# Side-chain swaps in a nanobody against an Arthrobacter EthD domain

This site on an EthD domain-containing protein from an unclassified Arthrobacter mixes charge with nonpolar surface. A pair of arginines sits on a helix beside isoleucine, proline and leucine, with a loop and a strand nearby, and a binder has to accommodate both chemistries at close quarters.

Target sequence: MPTSIYFVQTNAVGGEDEEFNHWYDNVHLPEILQIPGFVAAQRFEFDAEATTAPAPDYRYVAVYEVEGSGAEAAAALRRAIPLLQMSETLDASRSLVLYKAITDRIVAP

Starting nanobody: EVQLQESGGGLVQAGGSLRLSCAASGRIFDSEYIGWFRQAPGKEREFVAEIISNGGDTYYADSVKGRFTISRDNAKNTVYLQMNSLKPEDTAVYYCAAYNVYPTFKLYWGQGTQVTVSS

Here is the predicted structure of the unmutated complex.
Amino acid sequence: MPTSIYFVQTNAVGGEDEEFNHWYDNVHLPEILQIPGFVAAQRFEFDAEATTAPAPDYRYVAVYEVEGSGAEAAAALRRAIPLLQMSETLDASRSLVLYKAITDRIVAP
Amino acid sequence: EVQLQESGGGLVQAGGSLRLSCAASGRIFDSEYIGWFRQAPGKEREFVAEIISNGGDTYYADSVKGRFTISRDNAKNTVYLQMNSLKPEDTAVYYCAAYNVYPTFKLYWGQGTQVTVSS
């Protein structure tokens, strides 16, 4: 059961989504999940067909589940980031935020 | 233009000391983190030490803790790695890196400087 999540919002460099998603799914996620404290991840894309809401600033979201100390996981991620295989298709503007769990996991009956 | 330049590497006997320097351009020197990484022959590049620009807090890999000291000189836009009690296992190319993580990822690497520790 995660103690925190990293909520990561990203875009691909214009026109590069296919290569961006391939790199993210096959290179980036596996590397992040080797970092101490990171135990699961799932990626999401803005669902323009399911909503009339305006397009968000970021088309893609990765949610990483963290167990143990969020502070230690954040520090481990920070020191690992220069060592990751980064893609030129990742847009430089992104959001990376750690959120602490404030409830147990609640499921529908 | 040259953004990060390492110097100070060389050959030293085990137990000896070296001081590495990393000169940065002013804009790059203002990065949130500046750190040292190293790559030994046949191994992956690994973290050695970092210094945070705000407050000057430092962090070290366990393998170098107590032997290496990272520091910064804001007047010279330079970060130093003082390496004492050197061991053959410290032999590597040492790289300086300047990086921001949030809100925008940025990463700059130097060219590297060779450190060789003989028995």
């Amino acid at each position: 059961m995660p103690t925190s999540i990293y909520f990561v919002q990203t875009n691909a460099v214009g026109g590069e989504d296919e290569e961006f998603n391939h790199w993210y799914d096959n290179v980036h996620l596996p590397e992040i999940l080797q970092i101490p404290g990171f135990v699961a991840a799932q990626r999401f894309e803005f669902d323009a067909e399911a909503t009339t809401a305006p397009a968000p600033d970021y088309r893609y979201v990765a949610v990483y589940e963290v167990e143990g100390s969020g502070a230690e996981a954040a520090a481990a991620l920070r020191r690992a980031i220069p060592l990751l295989q980064m893609s030129e298709t990742l847009d430089a503007s992104r959001s990376l935020v750690l959120y602490k769990a404030i409830t147990d996991r609640i499921v529908a009956p | 233009e040259v953004q990060l330049q390492e110097s100070g590497g060389g050959l030293v006997q085990a137990g000896g000391s070296l001081r590495l320097s990393c000169a940065a351009s002013g804009r790059i020197f203002d990065s949130e983190y500046i750190g040292w990484f190293r790559q030994a022959p046949g191994k992956e590049r690994e973290f050695v030490a970092e210094i945070i620009s705000n407050g000057g807090d430092t962090y070290y890999a366990d393998s170098v803790k107590g032997r290496f000291t990272i520091s910064r000189d804001n007047a010279k836009n330079t970060v130093y790695l003082q390496m004492n009690s050197l061991k053959p296992e410290d032999t590597a190319v040492y790289y300086c890196a300047a990086y921001n993580v949030y809100p925008t990822f940025k990463l700059y690497w130097g060219q590297g400087t060779q450190v060789t520790v003989s028995s």

Residues are numbered sequentially along each chain, not by an antibody scheme. All structures and binding outcomes here are predictions from a modelled interface, not measurements. Each variant is compared with its parent, the best design so far, and swaps are always in the binder.

At the start, the binder's CDR1 and CDR2 face the target's Arg78 and Arg79, with CDR2's Glu50 forming salt bridges to both. Framework residues cover the target's Arg79, Pro82 and Leu83, while CDR3 reaches its Ile81, Pro82, Arg94 and Leu96.

## Arg59 and Lys99

With arginine in place of Tyr59 and lysine in place of Tyr99, predicted binding favors the parent by a wide margin. The tyrosines, in CDR2 and CDR3, rest against the target's Arg79 and Pro82 respectively. The variant cannot be placed reliably, so repulsion from the target's arginines is only a plausible explanation.

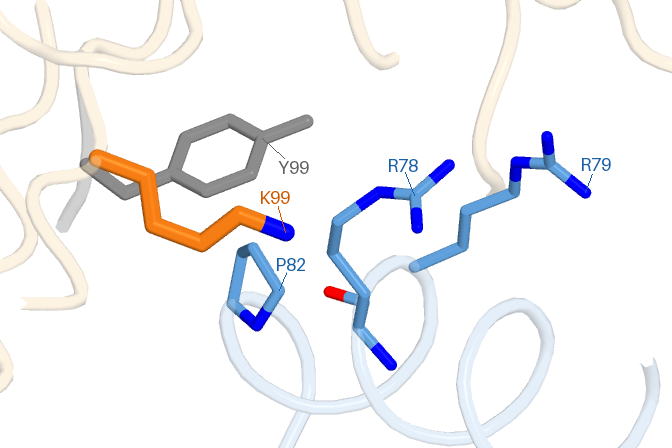
Lysine in place of Tyr99, laid onto the parent's pose near target Arg78, Arg79 and Pro82, with the old side chain gray, the new one orange and the target's residues blue. These views use one predicted model apiece and draw its polar contacts as dashes; some don't hold up in repeat predictions, and the text doesn't count them.

## Lys99 and Leu105

Predicted affinity is badly compromised by lysine in place of Tyr99 and leucine in place of Phe105. The parent's CDR3 rings cover the target's Pro82, Ile81 and Arg94, but the variant's pose is uncertain. Both losses so far include Lys99, making it a suspect.

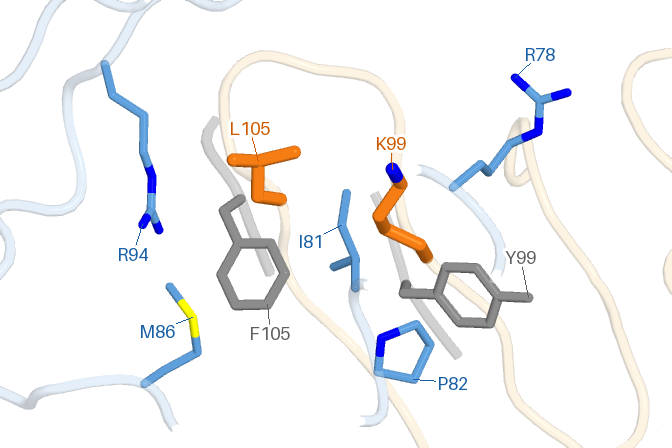
The Leu105 and Lys99 swaps, with target Ile81, Pro82 and Arg94.

## Asp59 and Tyr105

Once aspartate is introduced in place of Tyr59 and tyrosine in place of Phe105, the modelled interaction strengthens greatly. Asp59 turns a packing contact with the target's Arg79 into a salt bridge. Tyr105 keeps the ring's contacts with the target's Ile81 and Arg94 and adds Met86. Either could supply the gain, and both pass into the new parent.

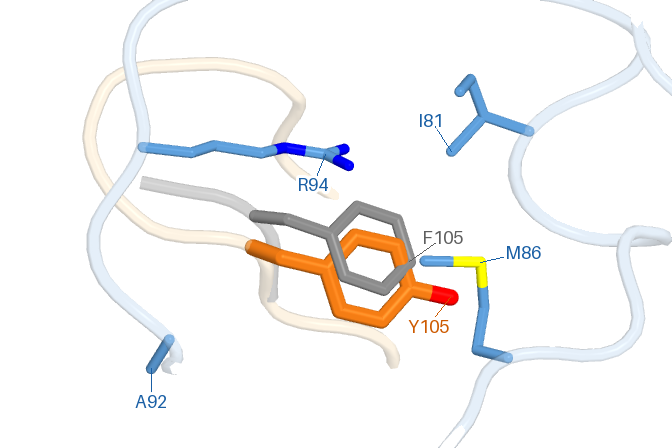
Tyrosine in place of Phe105, with target Ile81, Met86 and Arg94.

## Trp102 and Ala104

Tryptophan in place of Tyr102 and alanine in place of Thr104 leave the predicted interaction essentially undisturbed. In CDR3, position 102 trades contact with the target's Ser95 for a hydrogen bond to its Arg94 backbone, while the smaller Ala104 only grazes the target's Ala92, where threonine sits snugly. The effects may cancel, and the parent stays.

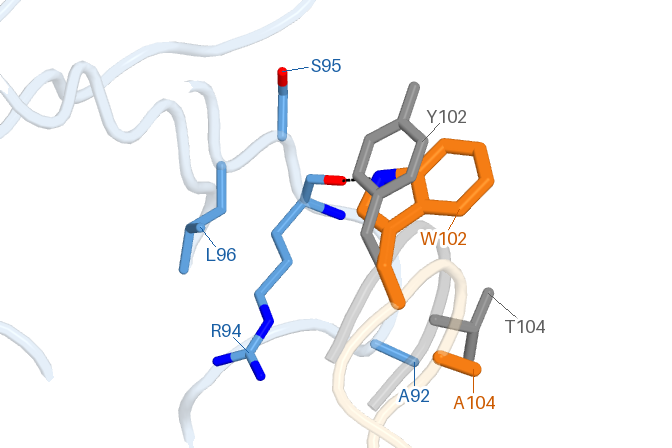
The Trp102 and Ala104 swaps, with target Ala92, Arg94 and Ser95.

## Glu59 and Phe107

With glutamate in place of Asp59 and phenylalanine in place of Leu107, the binder's predicted hold is far weaker. The parent has a salt bridge to the target's Arg79 and a CDR3 leucine against its Pro82. Both replacements are larger and may fit poorly, but there is no trustworthy pose to show it.

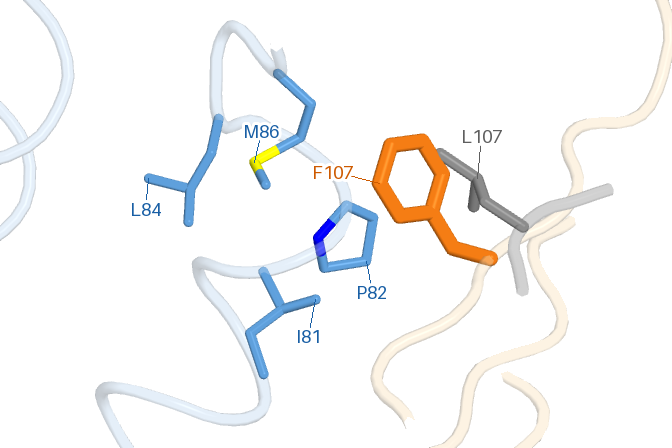
Phenylalanine in place of Leu107, with target Ile81, Pro82 and Met86.

## Ser59 and Met107

Serine in place of Asp59, together with methionine in place of Leu107, is computed to be negative for binding. Ser59 offers the target's Arg79 a hydrogen bond instead of a salt bridge, while Met107 still meets its Pro82. The missing charge is the likelier cause, though methionine's flexibility could also cost something.

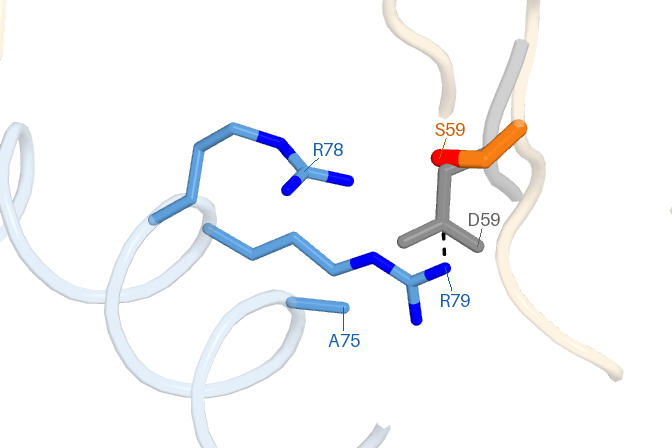
Serine in place of Asp59, with target Ala75, Arg78 and Arg79.

## Arg103 and Val104

Arginine in place of Pro103 and valine in place of Thr104 give the variant a large predicted advantage. Proline only brushes the target's Ala92 and Arg94, whereas Arg103 forms a backbone-to-backbone hydrogen bond with Arg94. Val104 keeps the contact with the target's Ala92, and the binder's Tyr102 gains a backbone pairing with the target's Leu96.

Proline lacks an amide hydrogen and restricts the chain, so removing it may let CDR3 pair with the target like a strand. Both swaps are carried forward.

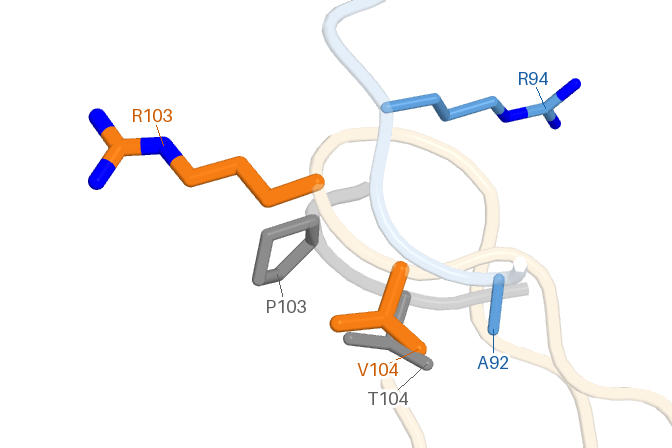
The Arg103 and Val104 swaps, with target Ala92 and Arg94.

## Glu99 and Phe105

Expected affinity falls sharply with glutamate in place of Tyr99 and phenylalanine in place of Tyr105. In the parent, Tyr99 covers the target's Pro82, and Tyr105 touches its Ile81, Met86, Leu90 and Arg94 while pairing backbones with Ala92. No dependable pose emerges. Both charges have now appeared in losing variants at 99, suggesting that the nonpolar proline prefers an uncharged neighbor.

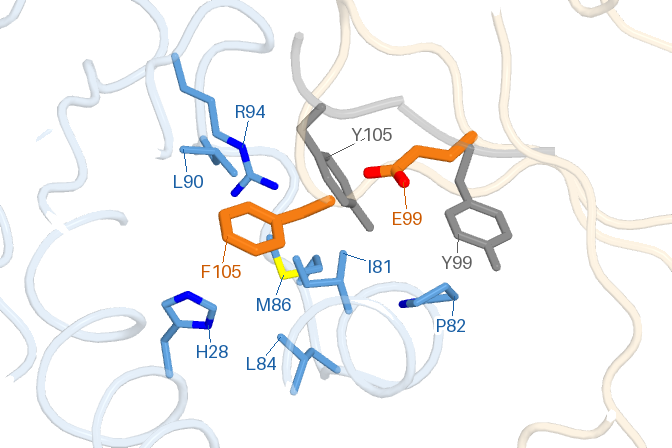
The Phe105 and Glu99 swaps, laid onto the parent's pose near target Ile81, Pro82, Met86, Leu90 and Arg94.

## Phe33 and Ile101

Once phenylalanine is introduced in place of Tyr33 and isoleucine in place of Val101, predicted binding strengthens. The CDR1 ring at 33 stays against the target's Arg78. In CDR3, Ile101 retains valine's contact with the target's Ile81 and backbone hydrogen bond to Arg94, and also reaches Arg78 and Leu96. Its extra carbon plausibly fills space there, although the swaps are not tested apart. This becomes the parent.

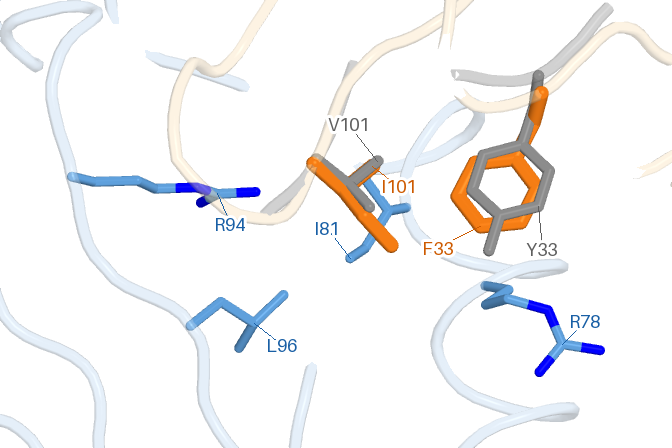
The Ile101 and Phe33 swaps, with target Arg78, Ile81, Arg94 and Leu96.

## Leu101 and Ile107

Leucine in place of Ile101 and isoleucine in place of Leu107 undermine the modelled interaction. Both positions keep their target partners, but the binder's Val104 loses touch with the target's Ala92. Altered branching may nudge CDR3, though the contacts say little more.

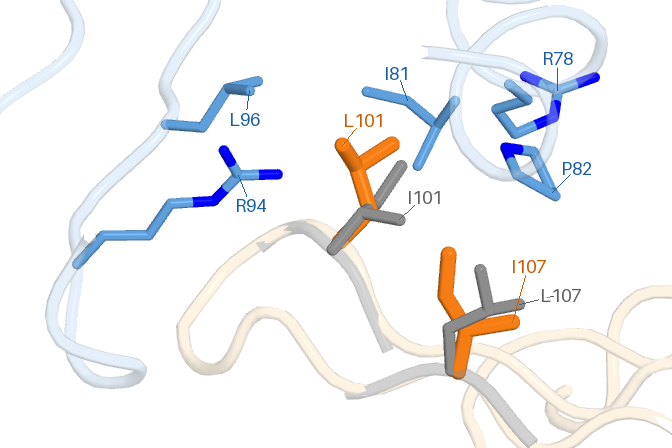
The Leu101 and Ile107 swaps, with target Arg78, Ile81, Pro82 and Leu96.

## His99 and Arg101

In the variant with histidine in place of Tyr99 and arginine in place of Ile101, the predicted hold is much weaker. His99 still meets the target's Pro82, but Arg101 gives up isoleucine's contacts and brings positive charge close to the target's Arg78. The binder's Tyr102 also loses its backbone pairing with the target's Leu96. New contacts from the binder's Glu50 and Asp59 to that same arginine apparently cannot compensate.

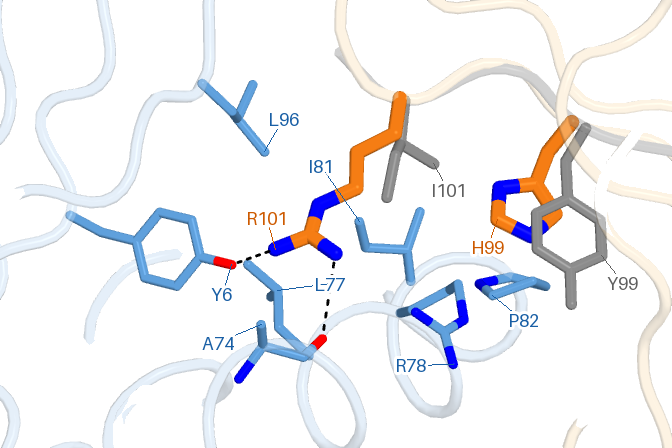
The Arg101 and His99 swaps, with target Arg78, Ile81, Pro82 and Leu96.

## Tyr33 and Glu59

Tyrosine in place of Phe33 and glutamate in place of Asp59 come out negative for computed binding. The ring at 33 remains on the target's Arg78, which the binder's Glu50 now also lies against. The longer Glu59 shifts its salt bridge from the target's Arg79 to Arg78. Reach may therefore matter as well as charge, though the restored hydroxyl could contribute.

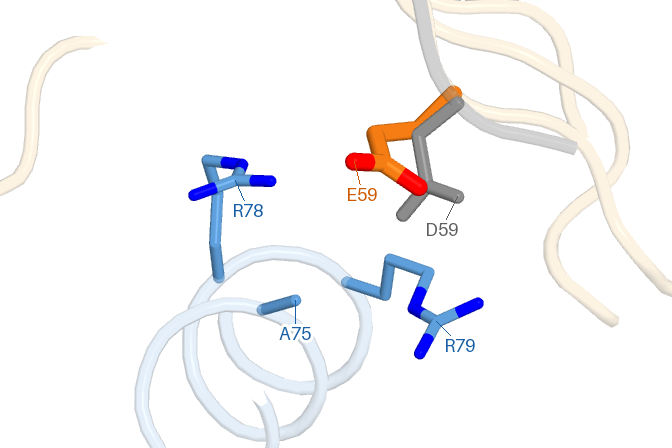
Glutamate in place of Asp59, with target Ala75, Arg78 and Arg79.

## His99 and Phe102

With histidine in place of Tyr99 and phenylalanine in place of Tyr102, the predicted advantage goes to the parent. His99 keeps the target's Pro82, and Phe102 keeps the backbone pairing with its Leu96 but no longer packs against that residue. The binder's Tyr105 also slips off the target's Ile81. These smaller side chains seem to loosen CDR3's fit.

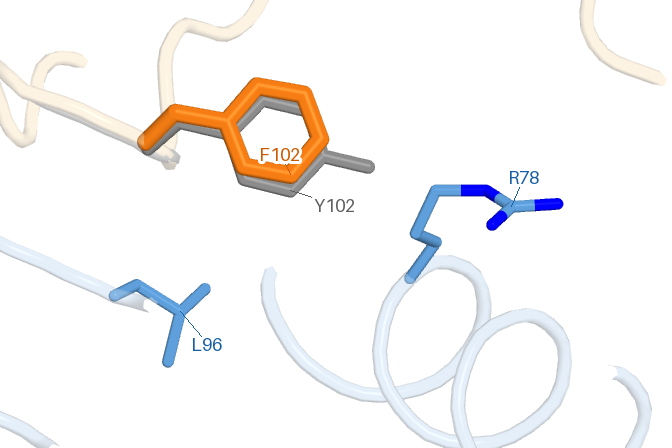
Phenylalanine in place of Tyr102, with target Arg78 and Leu96.

## Trp59 and Tyr107

Predicted affinity is severely compromised by tryptophan in place of Asp59 and tyrosine in place of Leu107. Trp59 lies against the target's Ala75 and Arg78, with no salt bridge to Arg79, and Tyr107 leaves the target's Pro82 for Met86. The new ring contacts appear to be poor substitutes for the old ones.

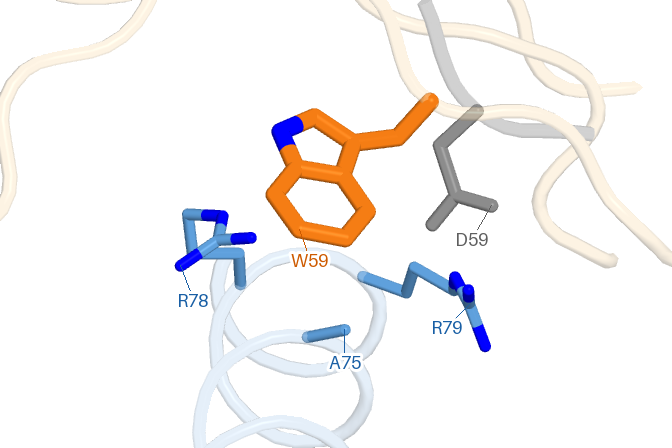
Tryptophan in place of Asp59, with target Ala75, Arg78 and Arg79.

## Gly103 and Phe105

Once glycine is introduced in place of Arg103 and phenylalanine in place of Tyr105, the modelled interaction weakens greatly. Gly103 loses the backbone bond to the target's Arg94 and only skims Ala92. Phe105 holds the target's Met86 and Ala92 but releases Ile81, Leu90 and Arg94. The binder's Ile101 and Tyr102 lose their packing and backbone bond, respectively, with the target's Leu96, despite gains elsewhere along the helix.

Glycine has an amide hydrogen, so having one at 103 is evidently not enough in this variant. Its flexibility, or the missing hydroxyl at 105, may unsettle the loop.

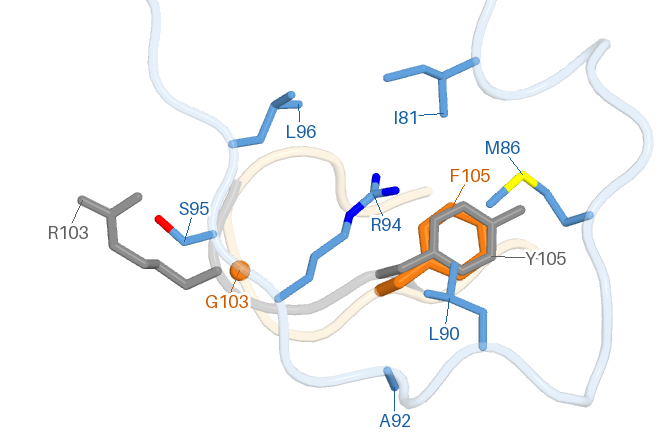
The Phe105 and Gly103 swaps, with target Ile81, Met86, Leu90, Ala92 and Arg94.

## Trp33 and Glu101

Tryptophan in place of Phe33 and glutamate in place of Ile101 heavily undermine predicted binding. Trp33 extends from the target's Arg78 to Pro82, while Glu101 retains only Leu96 among isoleucine's target partners. The binder's Tyr99 gains helix contacts, but its Glu50 loses the salt bridge to the target's Arg78 and its Tyr102 lets go of the target's Leu96. Charge of either sign seems ill suited to 101, though tryptophan's bulk may share the blame.

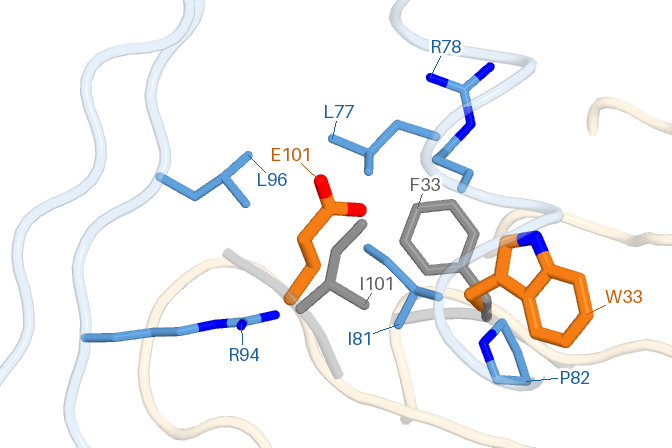
The Glu101 and Trp33 swaps, with target Arg78, Ile81, Pro82 and Leu96.

## The resulting design

The best design carries Phe33, Asp59, Ile101, Arg103, Val104 and Tyr105. Its interface is modelled with confidence, and its predicted binding is far better than the starting nanobody's.

Final sequence: EVQLQESGGGLVQAGGSLRLSCAASGRIFDSEFIGWFRQAPGKEREFVAEIISNGGDTDYADSVKGRFTISRDNAKNTVYLQMNSLKPEDTAVYYCAAYNIYRVYKLYWGQGTQVTVSS

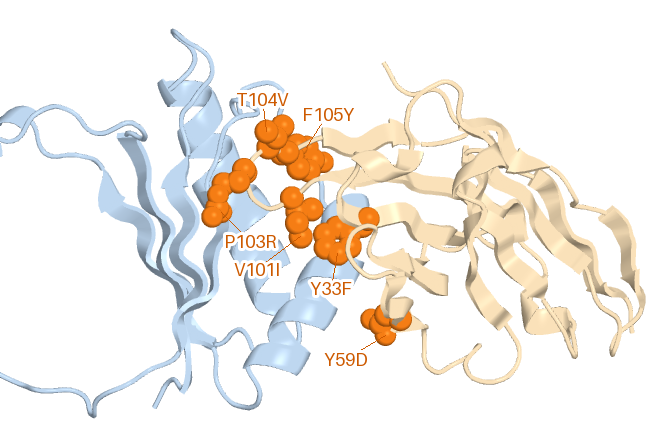
The final complex, with the target pale blue, the binder pale orange and side chains that differ from the start as orange spheres.

## What this target wants

Because swaps come in pairs, single-position preferences remain inferences. At the helix, the predictions favor acids for the target's arginines: the binder's Glu50 for Arg78 and the short Asp59 for Arg79, with Phe33 also against Arg78. The target's Pro82 suits uncharged cover from the binder's Tyr99 and Leu107, supported by framework Phe37 and Trp109.

Along the loop and strand, the predictions favor backbone pairing from the binder's 101, 102, 103 and 105 to the target's Ala92, Arg94 and Leu96. The preferred binder side chains are the branched, nonpolar Ile101, tyrosines at 102 and 105, Arg103 and the compact Val104.

They disfavor charge at binder positions 99 and 101, histidine at 99, neutral or longer residues at 59, aromatic bulk at 107, and proline or glycine at 103.